The starting design is a nanobody set against a largely helical surface of an ArnR1-like winged helix-turn-helix domain-containing protein from Parvarchaeum. All three CDR loops take part, along with a little of the framework.

Target sequence: MGFADSKKSINKLFLRDKPFLLLRTINESTQPVYATLLSKKIDCSYAYIVKLIKIMNKMDLIDFEVRDRKKIINLTQKGKKIFKILYELEH

Starting nanobody: QVQLQESGGGLVQAGGSLRLSCAASGSLDDNDLVGWYRQAPGKQREFVAISYVGLTAYAGSVKGRFTISRDNAKNTVYLQMNSLEPEDTAVYYCNVLKGSSDYWGQGTQVTVSA

Modelled complex:
Amino acid sequence: MGFADSKKSINKLFLRDKPFLLLRTINESTQPVYATLLSKKIDCSYAYIVKLIKIMNKMDLIDFEVRDRKKIINLTQKGKKIFKILYELEH
Amino acid sequence: QVQLQESGGGLVQAGGSLRLSCAASGSLDDNDLVGWYRQAPGKQREFVAISYVGLTAYAGSVKGRFTISRDNAKNTVYLQMNSLEPEDTAVYYCNVLKGSSDYWGQGTQVTVSA
């Protein structure tokens, strides 16, 4: 895919595997998801995970639920829909 | 609360073009996830195109031929379909996800003859 062909492609939000893996991990988890879990499962720094979480929250793809002074990370309805589309495009 | 009405479908020869329109009864903005889906007879509904926060994505089978766009002043979403193929024959549905509320149109038939 040429980058000049579509500057507004949603694919460019997830040019790297890590953002897609983050959405997938949240979507597939049967347990509460915390930032530390994401850092461990995705094999990247905690600081990078926190940065991705902030971006995705700003885009309304994830939201937070506070429990016991910790933030549980959930997909919004838009996050679930975007994940499904991205999954279909790559698989 | 939002009603969607598609138009612009019809019969067209292969290689031709159509422009689908989806008029919404309420306001649309860039934070609404808008899109087009299609369903051929005997098949499951499939993703065609979306637009969200100024970004777009397309199914591989339509990329380069179809373009989603919107006119915020008219609360309307468009799908420009060029270089149509018989395999594009389907009912095309408009979809809007506003907040957590998911709205669908009734669909418009597109038929591409060889």

Residues are numbered sequentially along each chain, without an antibody numbering scheme. Every structure and outcome here comes from computational prediction, with no assay behind it.

In CDR1, Leu33 lies against target Lys78, Lys81 and Ile82, and the backbone of Asn31 hydrogen-bonds to target Lys78. From CDR2, Ile50, Leu55 and Ala57 gather around target Ile10, while Tyr52 hydrogen-bonds to the backbone of target Met59. In CDR3, Leu97 rests along target Gln77, Lys78 and Lys81, and that last lysine also makes a hydrogen bond with binder Asn95 and a salt bridge with binder Asp102. Framework Phe47 covers target Ile85 and Leu89.

Every substitution is in the binder. Each variant is built on and compared with the working design, the best so far.

Asn31 to Ser in CDR1, together with Ser100 to Thr in CDR3, is predicted to be harmless. Position 31 reaches target Lys78 through its backbone, so serine keeps the hydrogen bond. Thr100 only grazes target Gln77, which the serine lay against. The working design is unchanged.

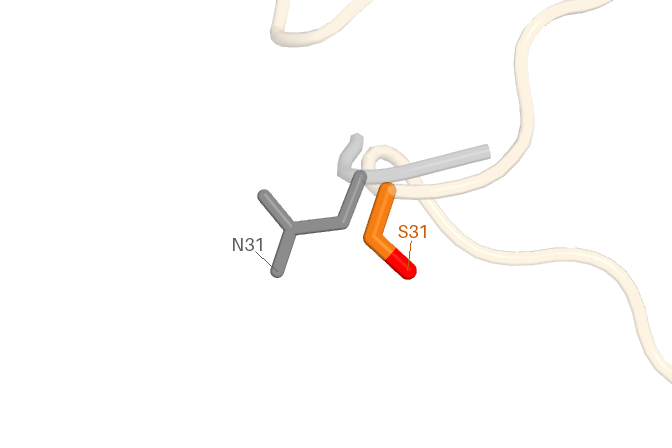
Asn31 to Ser, with the old side chain gray and the new one orange; target residues, blue in the close-ups, are too distant to be drawn here. Only one of the repeated predictions is pictured each time, with dashes for its possible hydrogen bonds; some don't hold up in repeat predictions, and the text doesn't count them.

Ile50 to Phe with Gly54 to Trp, both in CDR2, is computed to be neutral. Phe50 leaves target Ile10 for Ile82 and Leu86 while keeping Ile85, and Trp54 reaches target Met59. The pose shifts, and binder Leu33 and Leu55 lose contacts. Gains and losses may cancel, and neither substitution is kept.

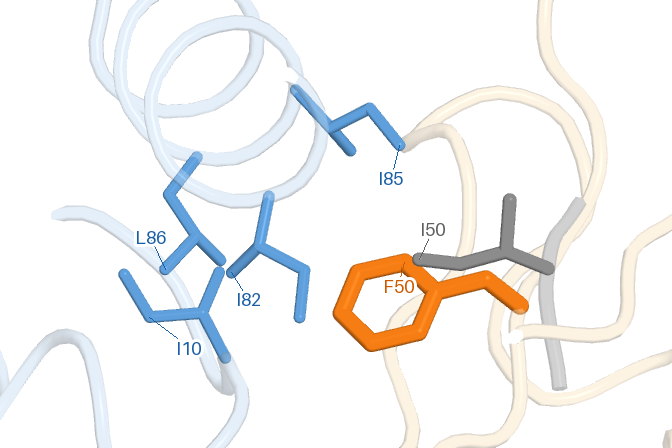
Ile50 to Phe, with target Ile10, Ile82, Ile85 and Leu86.

Ala57 to Ile in CDR2 is computed to be favorable. The alanine touched target Ile10, whereas the isoleucine lies against target Ile85. A larger aliphatic side chain probably covers this hydrophobic helix face better, enough to outweigh the loss of a backbone hydrogen bond between binder Thr56 and target Ile10. Ile57 enters the working design.

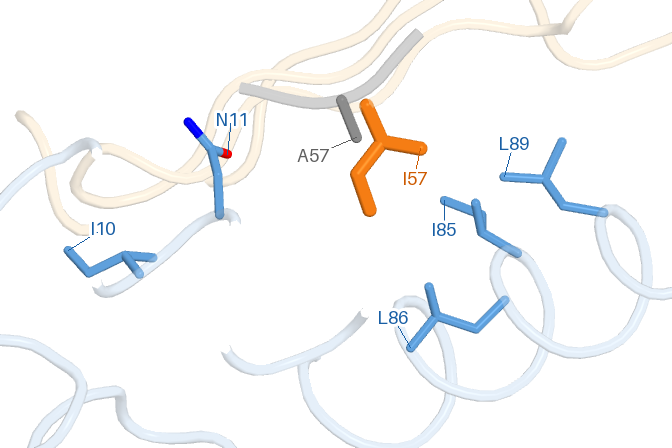
Ala57 to Ile, with target Ile10, Ile85, Leu86 and Leu89.

Tyr52 to Val in CDR2 is predicted to be harmful. In the working design, the tyrosine hydrogen-bonds to the backbone of target Met59 and lies against Met59, Leu61 and Lys78. Valine merely brushes target Lys78 and Ile82, and binder Leu33, Leu97 and Ser100 lose contacts too. Its side chain cannot hydrogen-bond, which may explain the cost. Tyr52 stays.

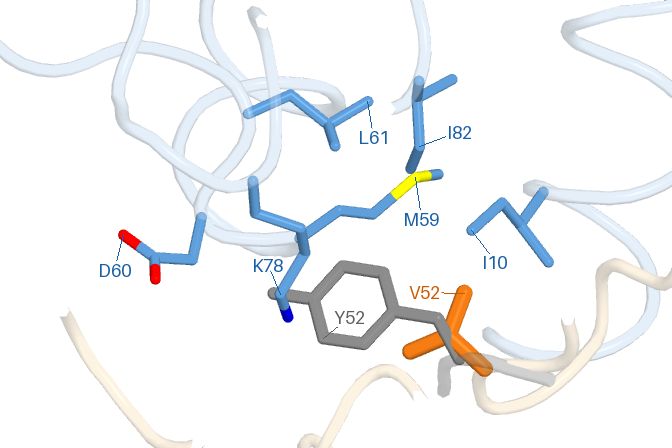
Tyr52 to Val, with target Met59, Leu61, Lys78 and Ile82.

Pairing Val53 to Ile in CDR2 with Leu97 to Ile in CDR3 gives a predicted neutral result. Position 53 moves from target Met59 to Ile10, and position 97 gives up target Gln77 but holds Lys78 and Lys81. These conservative exchanges seem to rearrange the contacts without improving them, and they are not carried forward.

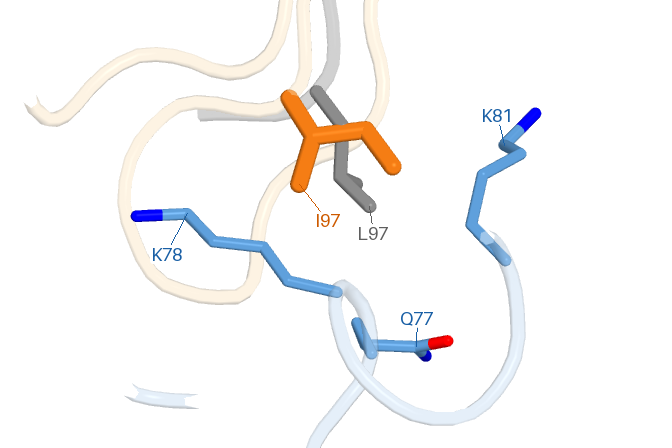
Leu97 to Ile, with target Gln77, Lys78 and Lys81.

Gly54 to Trp with Thr56 to Ser, both in CDR2, is computed to be unfavorable. Tryptophan again reaches target Met59, while serine loses the threonine's faint contact with target Asn11. Those changes do not readily explain the decline. Trp54 was tolerated in an earlier pairing, so it cannot simply be blamed, and both are dropped.

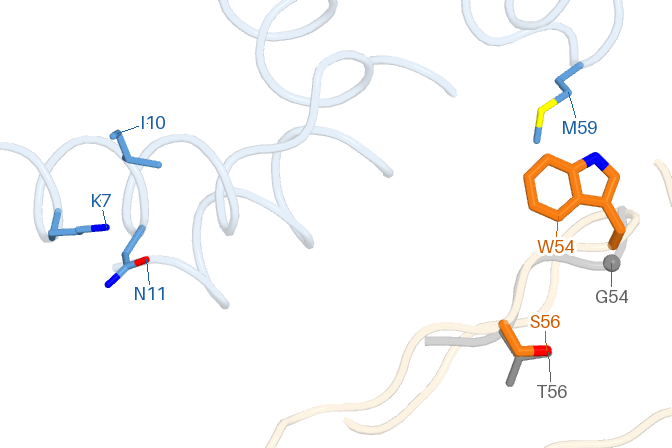
Gly54 to Trp and Thr56 to Ser, with target Lys7, Ile10, Asn11 and Met59.

Leu33 to Arg in CDR1 is predicted to be very harmful, and the binder can no longer be placed reliably. Leucine sits against target Lys78, Lys81 and Ile82. Arginine would bring a positive charge between the lysines and replace a compact hydrophobic group with a long, polar one. The working design keeps leucine.

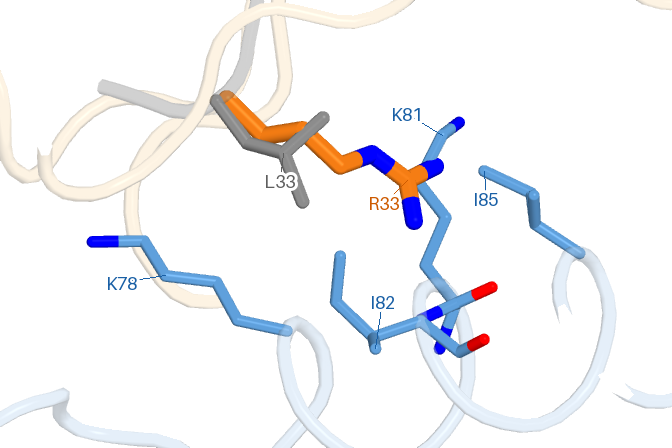
Leu33 to Arg, laid onto the earlier pose, with target Lys78, Lys81, Ile82 and Ile85.

The opposite charge, Leu33 to Glu, is also computed to be strongly unfavorable, again leaving the pose uncertain. Repulsion by the lysines therefore cannot explain both results. Lysine has a long hydrocarbon stem beneath its charged tip, and the likelier reading is that these stems and target Ile82 form a nonpolar seat for Leu33, which remains.

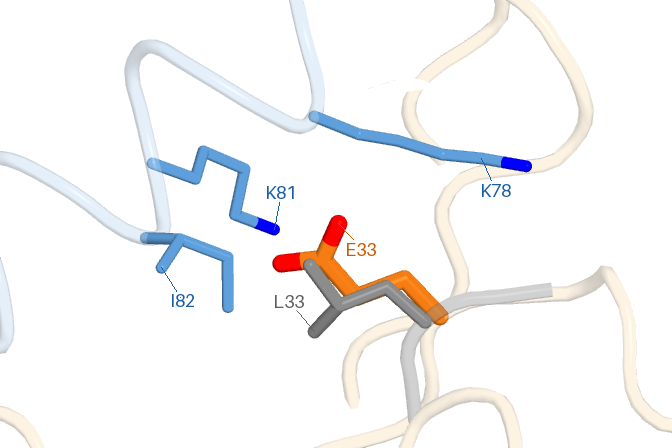
Leu33 to Glu, with target Lys78, Lys81 and Ile82.

For Asp102 to Trp in CDR3, the prediction is very harmful, with no dependable binding arrangement. Aspartate makes a salt bridge with target Lys81. A bulky indole presumably cannot stand in for a small polar partner of the lysine's amino group, so Asp102 is retained.

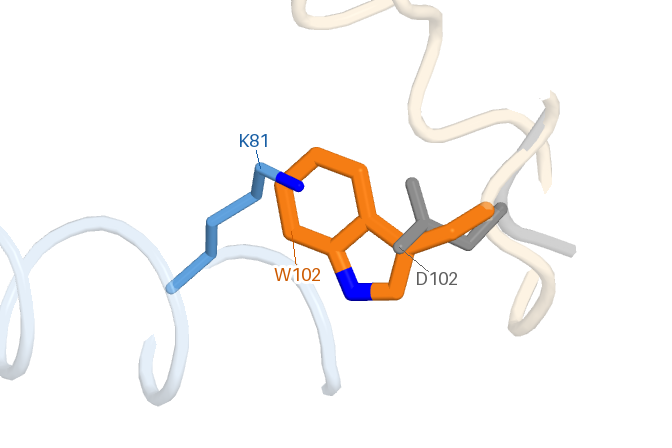
Asp102 to Trp, laid onto the earlier pose, with target Lys81.

Gly54 to Ala combined with Asp102 to Asn is predicted to be harmless. Alanine meets target Lys7 and Ile10, while binder Leu55 loses Ile10. Asparagine replaces the salt bridge to target Lys81 with a hydrogen bond. This suggests that a neutral polar partner can suffice, although Ala54 could be masking a cost. Neither is adopted.

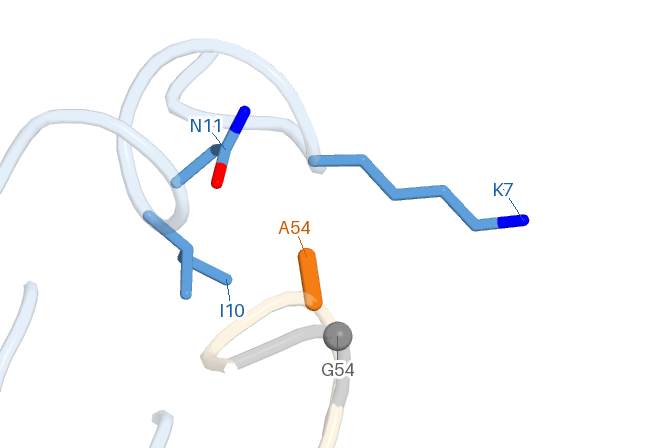
Gly54 to Ala, with target Lys7, Ile10 and Asn11.

Asp30 to Glu in CDR1 with Tyr52 to Thr in CDR2 is predicted to be helpful. Position 30 has no steady target contact before or after. Threonine gives up the tyrosine's bond to target Met59 but hydrogen-bonds to Lys78. Meanwhile binder Asn31 gains a hydrogen bond to the backbone of target Lys58, and binder Leu55 moves from target Ile10 to Ile82.

Threonine is about the size of the unfavorable valine, so its hydroxyl is a plausible difference, though Glu30 may contribute. Both substitutions join the working design.

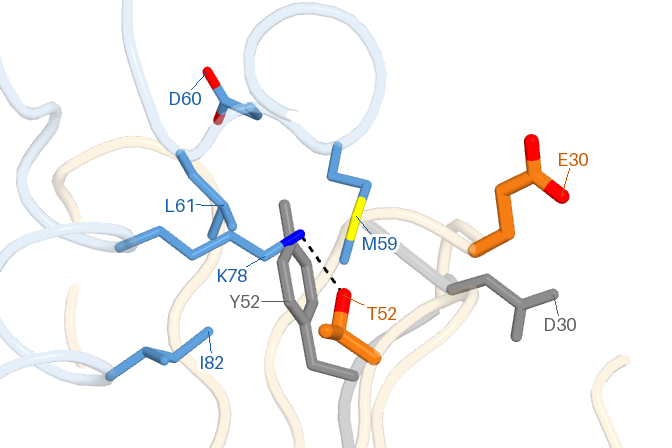
Tyr52 to Thr and Asp30 to Glu, with target Met59, Leu61, Lys78 and Ile82.

Asn31 to Ile together with Tyr58 to Pro, in CDR2, is computed to be strongly unfavorable and yields no trustworthy pose. Isoleucine cannot make a side-chain hydrogen bond to target Lys58. Binder Tyr58 only skims target Leu89, but proline could distort the strand leaving CDR2. Either could be responsible, and both are discarded.

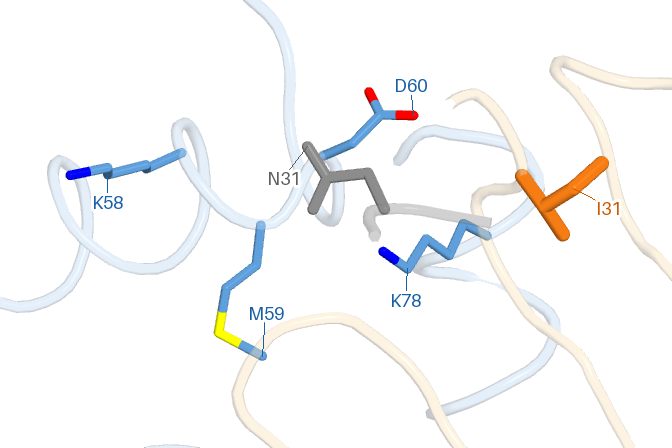
Asn31 to Ile, laid onto the earlier pose, with target Lys58, Met59, Asp60 and Lys78.

Thr52 to His with Val53 to Ala, neighbors in CDR2, is computed to be favorable. Histidine exchanges the bond to target Lys78 for one to the backbone of Met59, and both new side chains lie against that methionine. Binder Leu55 gains target Ile10 and Met59, and binder Ile50 gains target Ile82. A polar ring beside a smaller neighbor may let the loop settle closer, but the credit belongs to the pair. The working design takes both.

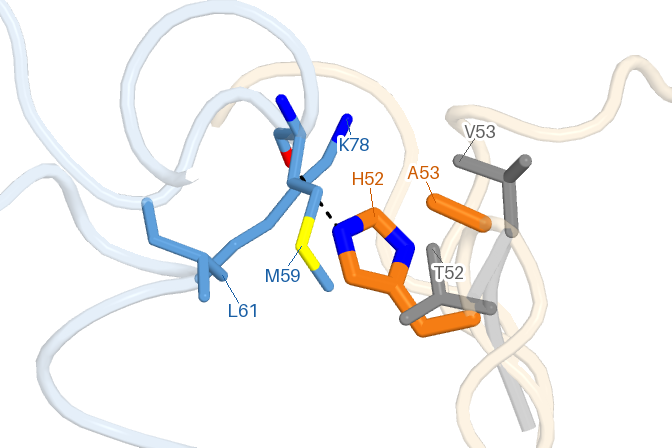
Thr52 to His and Val53 to Ala, with the old binder laid onto the new pose, beside target Met59, Leu61 and Lys78.

Leu55 to Phe in CDR2 is predicted to be harmful. Leucine now nestles among target Ile10, Phe14, Met59 and Ile82. Phenylalanine loses Ile10, and binder Ile50 comes away from target Ile82. A backbone hydrogen bond to target Asn11 passes from binder Thr56 to position 55. The flat ring apparently fits this hydrophobic pocket less well, so leucine stays.

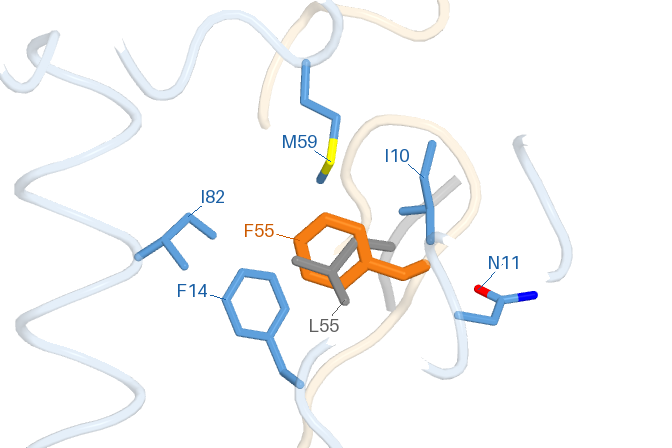
Leu55 to Phe, with target Ile10, Asn11, Phe14, Met59 and Ile82.

Asp102 to Pro is predicted to be very harmful, leaving the binder's placement unresolved. Proline removes the salt bridge to target Lys81 and may also strain the base of CDR3. Like tryptophan, and unlike asparagine, it offers the lysine no side-chain hydrogen-bond acceptor. Aspartate is kept.

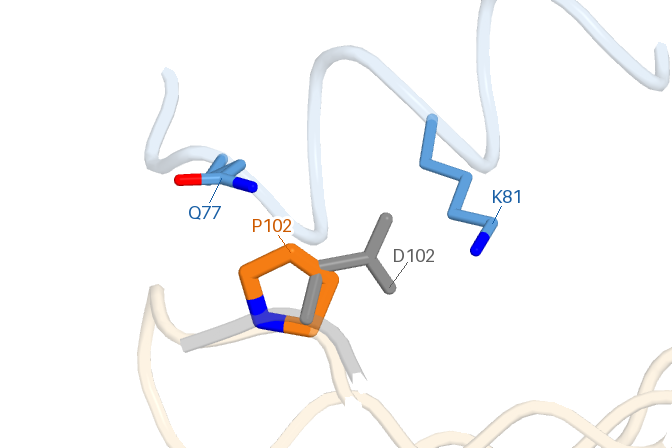
Asp102 to Pro, laid onto the earlier pose, with target Gln77 and Lys81.

Ile57 to Met with Gly99 to Tyr, in CDR3, is computed to be unfavorable. Methionine keeps target Ile85 and Leu86 and adds Ile82, while tyrosine, like glycine, hardly meets target Lys78. However, binder Ile50 loses target Ile82, Leu55 loses target Ile10, and Asn31 loses its bond to target Lys58. The longer methionine may displace its neighbors, though Tyr99 could share the blame. Neither is retained.

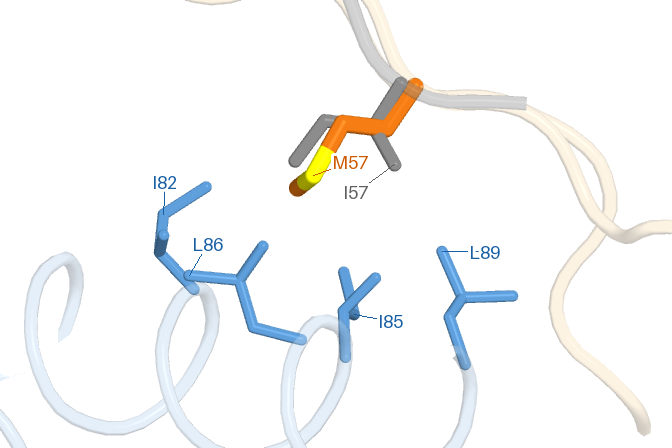
Ile57 to Met, with target Ile82, Ile85, Leu86 and Leu89.

With Leu55 to Trp and Ser100 to His, the computed effect is strongly unfavorable. Tryptophan keeps the leucine's partners, adds target Leu86 and hydrogen-bonds to target Asn11, while position 100 stays marginal. Yet binder Ile57 loses target Ile85 and Leu86, and Ile50 loses target Ile82. The large ring probably gains its contacts at their expense, and the working design stands.

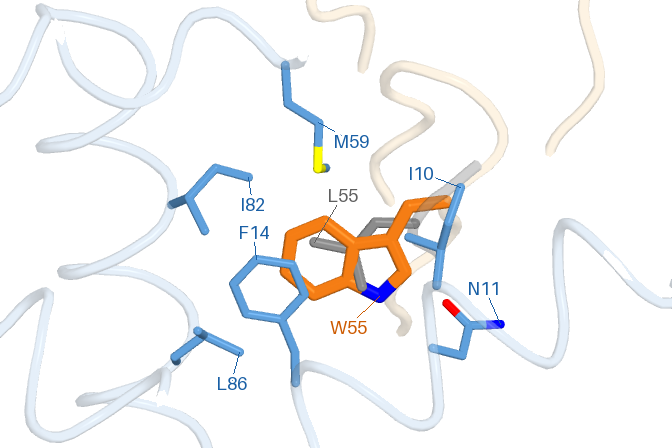
Leu55 to Trp, with target Ile10, Asn11, Phe14, Met59, Ile82 and Leu86.

Ala53 to Val with Leu55 to Ser is predicted to be harmful. Serine hydrogen-bonds to the backbone of target Ile10 but abandons Phe14, Met59 and Ile82. Valine adds target Ile10, while binder His52 no longer lies against target Met59. An underfilled pocket is a likely cause, although the pairing prevents a firm assignment. Ala53 and Leu55 remain.

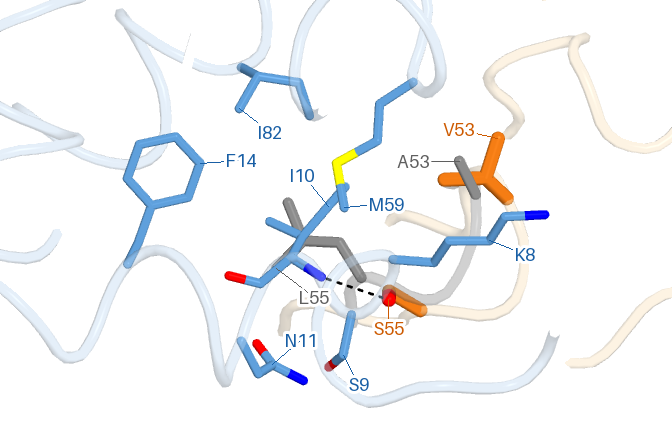
Leu55 to Ser and Ala53 to Val, with target Ile10, Phe14, Met59 and Ile82.

Asn31 to Gly is predicted to be harmless. The hydrogen bond to target Lys58 disappears, but the backbone bond to target Lys78 survives, and binder His52 gains contact with that lysine. As with serine, the asparagine side chain appears dispensable. With no gain, the working design keeps Asn31.

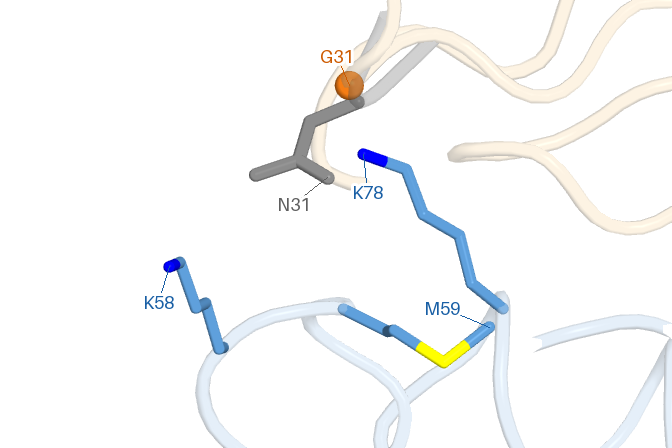
Asn31 to Gly, with target Lys58, Met59 and Lys78.

The best design overall carries Asp30 to Glu, Tyr52 to His, Val53 to Ala and Ala57 to Ile. It is predicted to be far better than the start, with a confidently modelled interface.

Final nanobody: QVQLQESGGGLVQAGGSLRLSCAASGSLDENDLVGWYRQAPGKQREFVAISHAGLTIYAGSVKGRFTISRDNAKNTVYLQMNSLEPEDTAVYYCNVLKGSSDYWGQGTQVTVSA

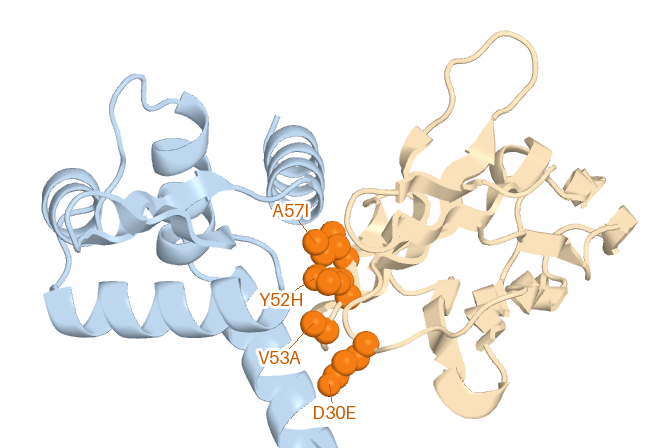
The final complex, with the target pale blue, the binder pale orange and the side chains that differ from the start as orange spheres.

Against this target, the predictions favor fitted aliphatic side chains on the hydrophobic surface. Binder Leu33 lies against target Ile82 and the neighboring lysines, Leu55 fills the pocket of target Ile10, Phe14, Met59 and Ile82, and Ile57 covers target Ile85 and Leu86, with binder Ile50 alongside. They also favor a hydrogen-bonding side chain at binder position 52, best of all histidine paired with Ala53 at target Met59, and a small polar partner for target Lys81 at binder position 102. Binder position 31 tolerates serine or glycine, which preserve its backbone bond.

The choices to avoid, on these predictions, are either charge at binder position 33, valine at 52, aromatic rings and probably serine at 55, and tryptophan or proline at 102. Extra contacts made by one large side chain are not expected to help when its neighbors lose their own.